Nanobody variants against a blue (type 1) copper domain protein

The target is a Blue (type 1) copper domain-containing protein from Pseudomonadota.

Target sequence: MVTTSAYAADEHIVEITGFKFVPATITVKAGDTITWLNKDIAPHTATADDSSFDTGLLKQNESGSITVTENQTIAYFCKFHPSMKASLTVK
Starting nanobody sequence: QVQLQESGGGLVQAGGSLRLSCAASGSSSYIDIPGWYRQAPGKEREFVATITNYSNILYADSVKGRFTISRDNAKNTVYLQMNSLKPEDTAVYYCAVTLWDPETGSYDTEYWGQGTQVTVSS

The structures and the binding changes described here are what a computational model predicts; none of them has been observed in an experiment.

1. Here's the takeaway for I33V+E110L: predicted binding improves. Residues are numbered sequentially along each chain. The model cannot place the starting nanobody with confidence, so the old contacts of I33 (CDR1) and E110 (CDR3) are unknown. In the variant, V33 rests against the target's H81 and L110 against its F19. A likely reason is that leucine suits the aromatic F19 better than a charged glutamate does, though the two substitutions are not separated. This variant becomes the parent sequence.

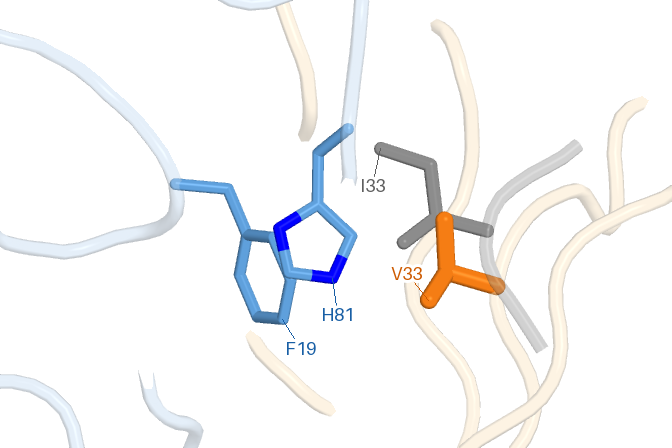
I33V near the target's F19 and H81, with the old side chain in gray, the new one in orange and the target's residues in blue. Only one of the repeated predictions is pictured each time, with dashes for its possible hydrogen bonds; the text follows the consensus of the predictions, so the two can differ.

2. Entry for T52D+W100Y; relative to the parent sequence, predicted binding improves by a large margin. In CDR2, T52 only grazes the target's F80 and H81, and D52 does little more, adding a light touch on P82. In CDR3, W100 sits against S83, while Y100 has no lasting contact. Elsewhere, the binder's D32 gains a hydrogen bond to S83, Y37 meets A42 and N56 meets F80, but D61 loses its salt bridge with K59 and Y107 leaves F19 and M84. These mixed changes do not explain so large a gain. The variant is the new parent sequence.

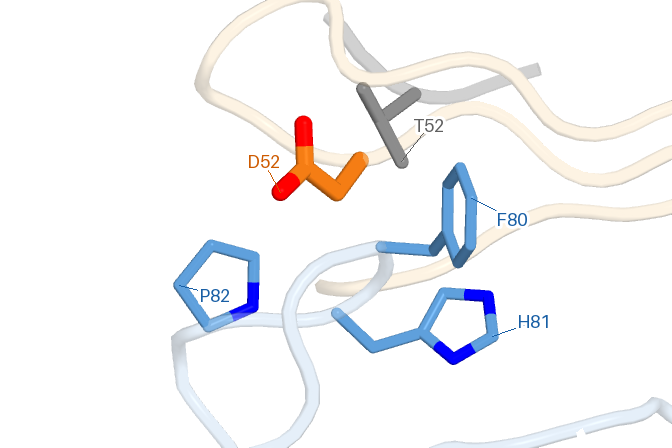
T52D near the target's F80, H81 and P82.

3. Per the model, N56F+Y107N probably lowers affinity for the target, and by a lot. In the parent sequence, N56 (CDR2) lies against the target's F80 and P82, and Y107 (CDR3) touches S83 while its backbone hydrogen-bonds to K20. The variant has no reliable placement, so the fate of these contacts cannot be read. Replacing tyrosine with the smaller, more polar asparagine may cost contact area at 107, but the share of each substitution is unknown. The parent sequence stands.

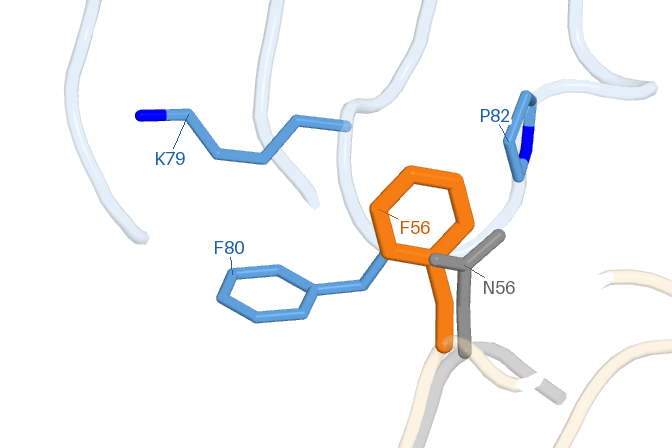
N56F near the target's K79, F80 and P82, with the variant laid onto the earlier design's pose.

4. Computed for V33P+N56R+L58F: much weaker binding to the target. V33 (CDR1) covers the target's F19 and H81, whereas P33 makes only slight contact with F80. In CDR2, R56 trades F80 and P82 for K79, including a hydrogen bond to that residue's backbone, and F58 keeps L57 and F80 but loses P43. The whole pose shifts: D61 regains its salt bridge with K59, while F47 leaves I41, T50 loses its hydrogen bond to H81 and Y107 loses its backbone bond to K20. Placing arginine beside the like-charged K79 may be part of the cost. The parent sequence is kept.

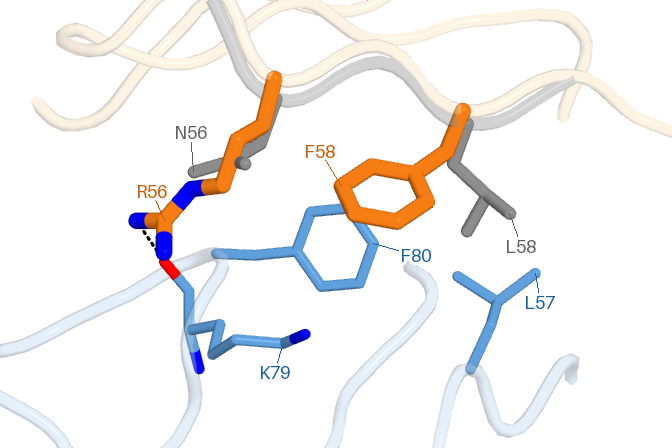
L58F and N56R near the target's L57, K79 and F80, with the old binder laid onto the new pose.

5. Here's the takeaway for V33I+N56Y: predicted binding deteriorates. I33 (CDR1) holds the same two target residues as V33, F19 and H81. Y56 (CDR2) stays against P82 but gives up the contact N56 makes with F80. That lost contact is the only visible difference, and it may account for the drop, although the slightly bulkier isoleucine could also contribute. The variant is set aside.

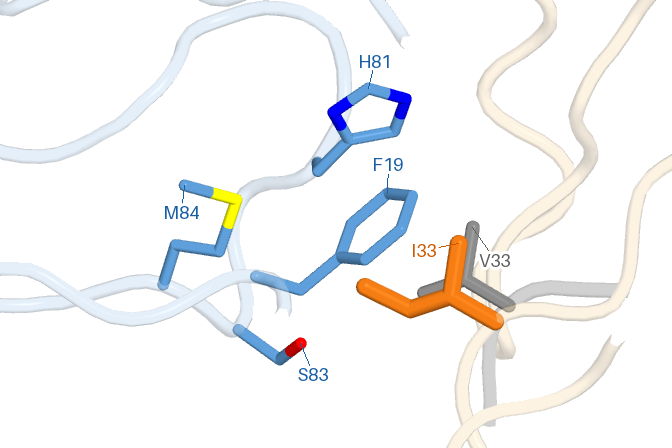
V33I near the target's F19, H81, S83 and M84.

6. Entry for N56D+Y107D; relative to the parent sequence, predicted binding deteriorates sharply. D56 (CDR2) makes only passing contact with the target's K79, F80 and P82, where N56 lies firmly against the last two. D107 (CDR3) loses both S83 and the backbone hydrogen bond to K20, keeping a faint touch on that lysine, while neighboring D108 moves against K20. The likely problem is that a charged aspartate is poorly suited to F80 and P82, which are nonpolar. The parent sequence does not change.

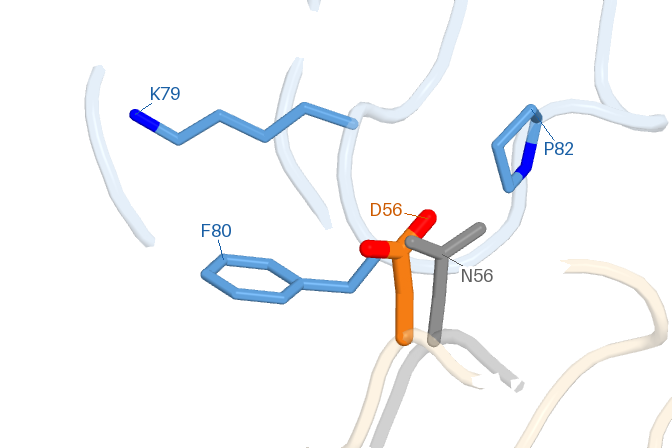
N56D near the target's K79, F80 and P82.

7. Per the model, L58Y+Y107I probably lowers affinity for the target by a large amount. L58 (CDR2) sits among the target's P43, L57 and F80, and Y107 (CDR3) touches S83 and hydrogen-bonds to K20 through its backbone. The variant cannot be placed reliably, so its contacts are unknown. Tyrosine brings a polar hydroxyl and more bulk to a nonpolar site, which may be poorly tolerated, but Y107I could share the blame. The parent sequence remains.

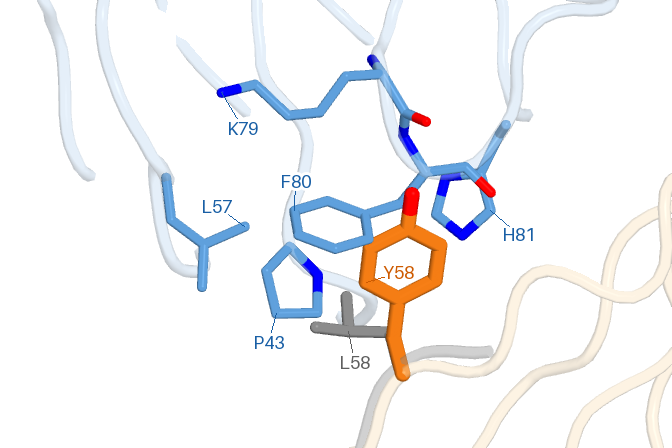
L58Y near the target's P43, L57, K79, F80 and H81, with the variant laid onto the earlier design's pose.

8. Computed for T50H+L110V: far weaker binding to the target. T50 (CDR2) hydrogen-bonds to the target's H81, and L110 (CDR3) lies against F19. Neither replacement has a trustworthy position in the model. Histidine is much larger than threonine, and valine offers F19 less surface than leucine, so either change might hurt; the pair does not show which one does. The variant is not carried forward.

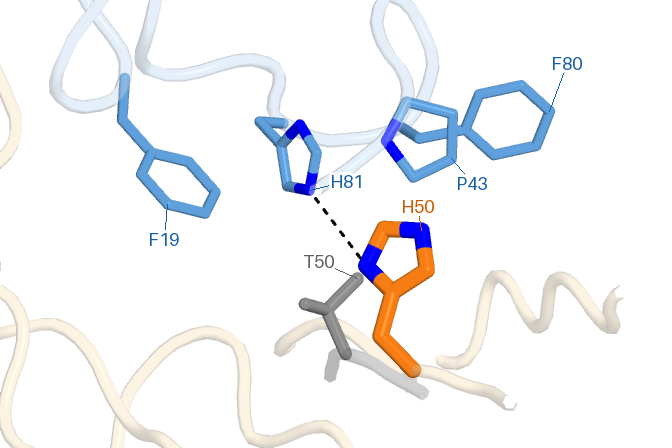
T50H near the target's F19, P43, F80 and H81.

9. Here's the takeaway for L58D+L99D: predicted binding deteriorates greatly. L58 (CDR2) fills a nonpolar site formed by the target's P43, L57 and F80, while L99 (CDR3) has no lasting target contact. The variant's pose is too uncertain to interpret. A negative charge in place of L58 is the more obvious liability, although L99D is not tested apart from it. The parent sequence holds its place.

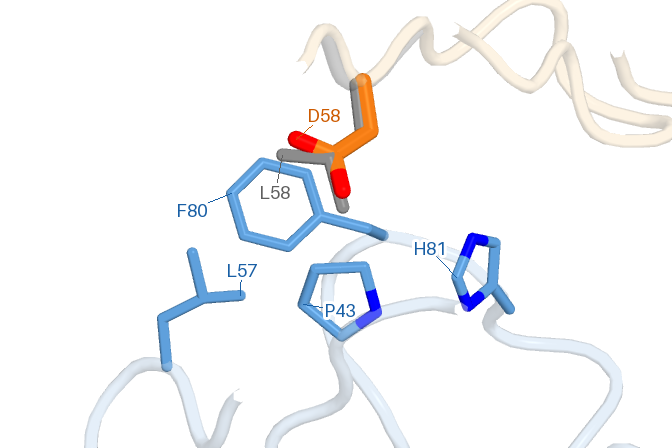
L58D near the target's P43, L57, F80 and H81, with the variant laid onto the earlier design's pose.

10. Entry for P34M+Y107V; relative to the parent sequence, predicted binding improves. Position 34 (CDR1) has no lasting target contact before or after. In CDR3, V107 keeps Y107's contact with the target's S83 but loses the backbone hydrogen bond to K20. Elsewhere, the binder's D61 forms a salt bridge with K59. That pairing of opposite charges may offset the lost hydrogen bond, though neither substitution can claim the gain alone. This variant is carried forward as the parent sequence.

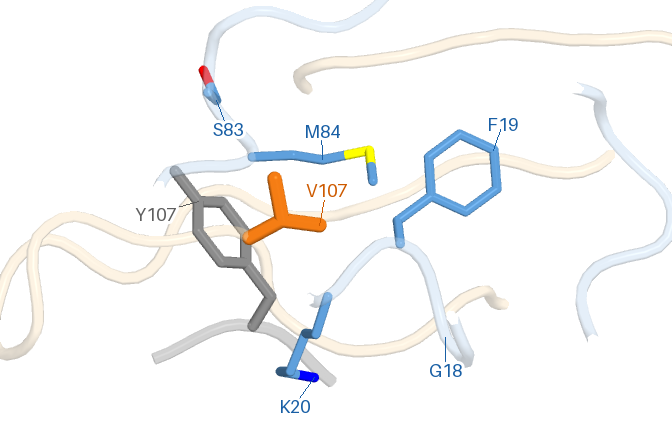
Y107V near the target's G18, F19, K20, S83 and M84.

11. Per the model, L58Q+L99D+D108E probably lowers affinity for the target severely. L58 (CDR2) touches the target's P43, L57 and F80; L99 (CDR3) has no steady contact, and D108 (CDR3) only brushes G18 and K20. The model gives no dependable placement for the variant. Polar glutamine is a poor match for the nonpolar surroundings of L58, which may matter most, but three substitutions arrive together. The parent sequence is retained.

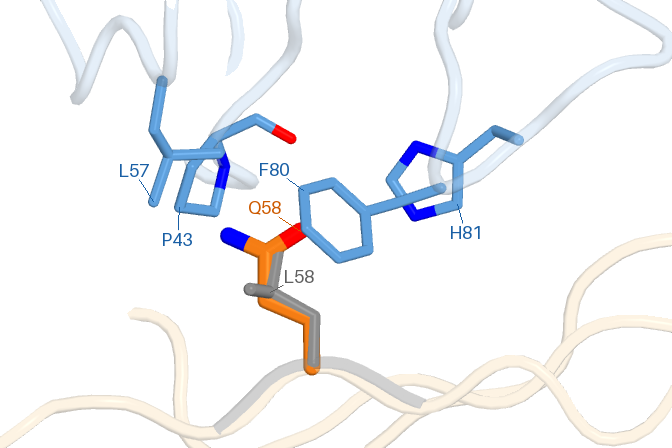
L58Q near the target's P43, L57, F80 and H81, with the variant laid onto the earlier design's pose.

12. Computed for Y54M+N56I+G105D: tighter binding to the target. Position 54 (CDR2) has no steady contact with either residue. I56 (CDR2) keeps N56's contact with the target's F80 and adds P82, while D105 (CDR3) forms a salt bridge with K85 where G105 only skims S83. A nonpolar side chain against F80 and P82 and a negative charge facing a lysine are both plausible sources of the gain, which cannot be divided between them. The variant becomes the parent sequence.

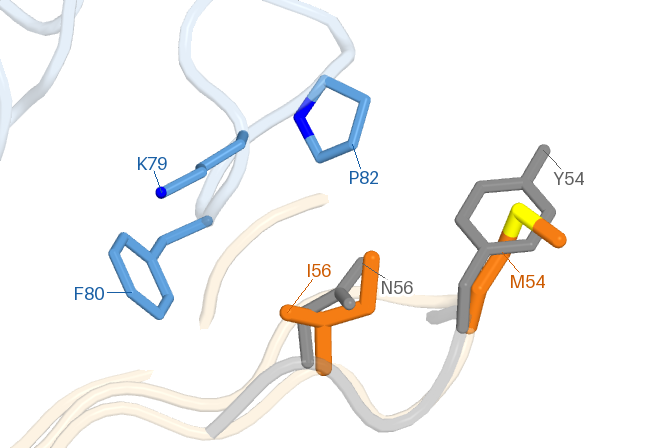
N56I and Y54M near the target's K79, F80 and P82.

13. Here's the takeaway for D32R+S106T: predicted binding deteriorates heavily. D32 (CDR1) hydrogen-bonds to the target's S83; R32 instead lies against G18 and F19, close to the like-charged K20. S106 (CDR3) has a slight touch on S83, which T106 does not keep. The pose shifts, and F47 loses I41 and A42 while T50 loses its hydrogen bond to H81. Repulsion between R32 and K20 is a reasonable explanation. The parent sequence is unchanged.

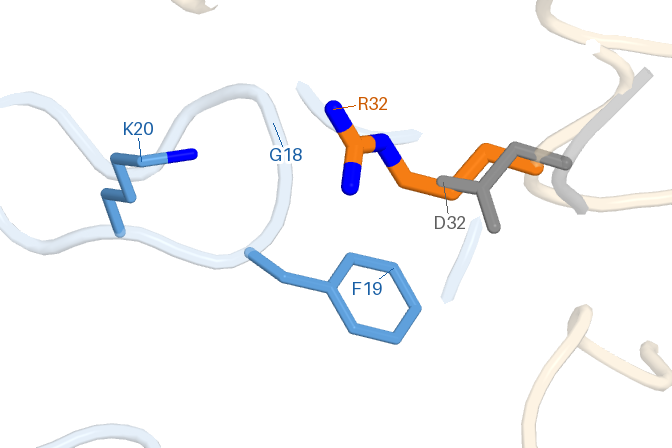
D32R near the target's G18, F19 and K20, with the old binder laid onto the new pose.

14. Entry for L58D+T98V+D108E; relative to the parent sequence, predicted binding deteriorates by a wide margin. L58 (CDR2) contacts the target's P43, L57 and F80, T98 (CDR3) contacts F19, and D108 (CDR3) hydrogen-bonds to K20 through its backbone. None of the replacements can be located with confidence. Charge at the nonpolar site around L58 is again a likely fault, but the other two substitutions are not cleared. The variant is dropped.

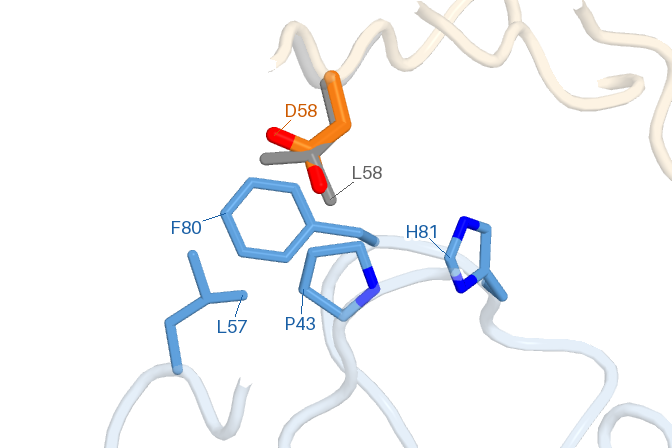
L58D near the target's P43, L57, F80 and H81, with the variant laid onto the earlier design's pose.

15. Per the model, Y100D+T104L probably does not alter affinity for the target. Y100 (CDR3) lies against the target's S83, and D100 loses that contact; position 104 (CDR3) has none either way. D105 also loses its salt bridge with K85, and V107 leaves F19 and S83, while T109 gains a hydrogen bond to the backbone of G18. That new bond may compensate in part, but the contacts do not fully explain so even a result. The parent sequence stays in place.

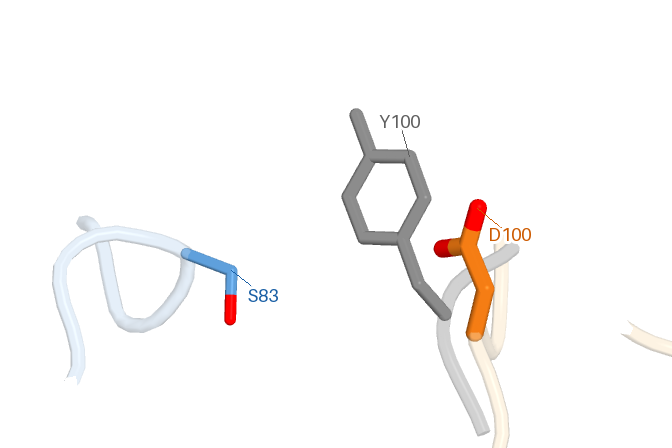
Y100D near the target's S83.

16. Computed for I56N+L58Q: much weaker binding to the target. Both positions are in CDR2: I56 covers the target's F80 and P82, and L58 covers P43, L57 and F80. The variant has no confident placement. Both substitutions put a polar amide where a nonpolar side chain had been, which probably suits these neighbors poorly. Asparagine was present at 56 in earlier parent sequences, so L58Q is the stronger suspect, though not a proven one. The parent sequence remains the one from Y54M+N56I+G105D, and it is the best design overall, with predicted binding far better than the starting nanobody's.

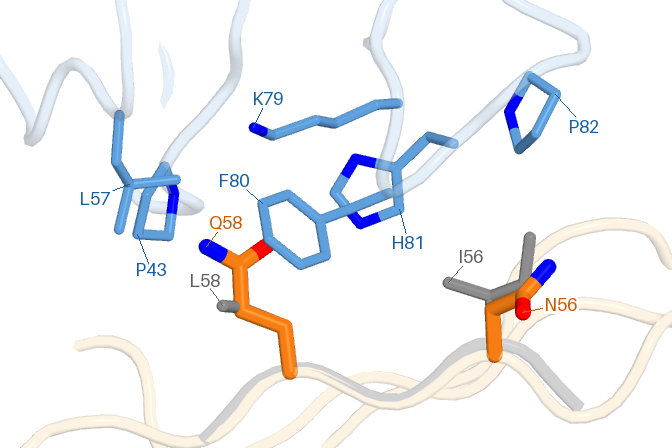
L58Q and I56N near the target's P43, L57, K79, F80, H81 and P82, with the variant laid onto the earlier design's pose.

Final nanobody sequence: QVQLQESGGGLVQAGGSLRLSCAASGSSSYIDVMGWYRQAPGKEREFVATIDNMSIILYADSVKGRFTISRDNAKNTVYLQMNSLKPEDTAVYYCAVTLYDPETDSVDTLYWGQGTQVTVSS

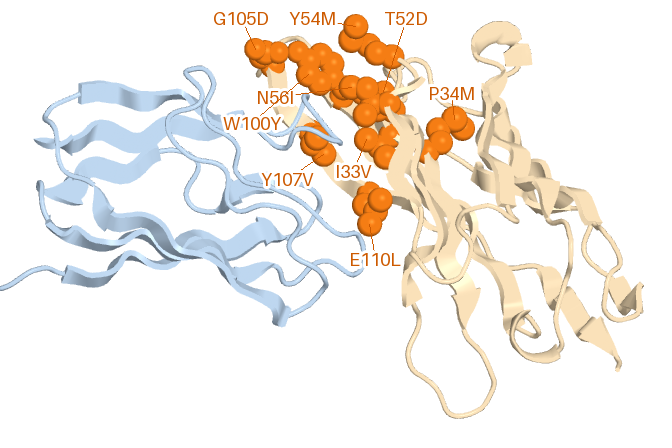
The whole final complex, with the target in pale blue, the binder in pale orange and the side chains that differ from the start as orange spheres.

What this target wants from a binder, as far as the predictions go, is a nonpolar center with a few well-placed polar contacts around it. The clearest position is 58. Leucine there meets P43, L57 and F80, and every variant that replaces it, with F, Y, D or Q, is predicted to be far worse, though always alongside other substitutions. Next to it, position 56 favors isoleucine against F80 and P82; asparagine is workable, while F, R, Y and D all appear in losing variants.

Around F19 and H81, the predictions favor a compact valine at 33 and a leucine at 110. The framework residues Y37, F47 and W112 add nonpolar contact with I41, which Y37 and F47 extend to A42. At 107, valine sits in the best design, but no variant isolates its effect.

Among the polar contacts, D32 with S83 and T50 with H81 look worth keeping, since the variants that replace them are predicted to be far worse. Acidic side chains can pair with the target's lysines, as D61 does with K59 and D105 with K85. The D105 pairing seems dispensable, because predicted binding holds when it is lost, and so does the contact of Y100 with S83.

The predictions advise against putting charged or polar side chains at 58, and against placing a positive charge near K20 or K79.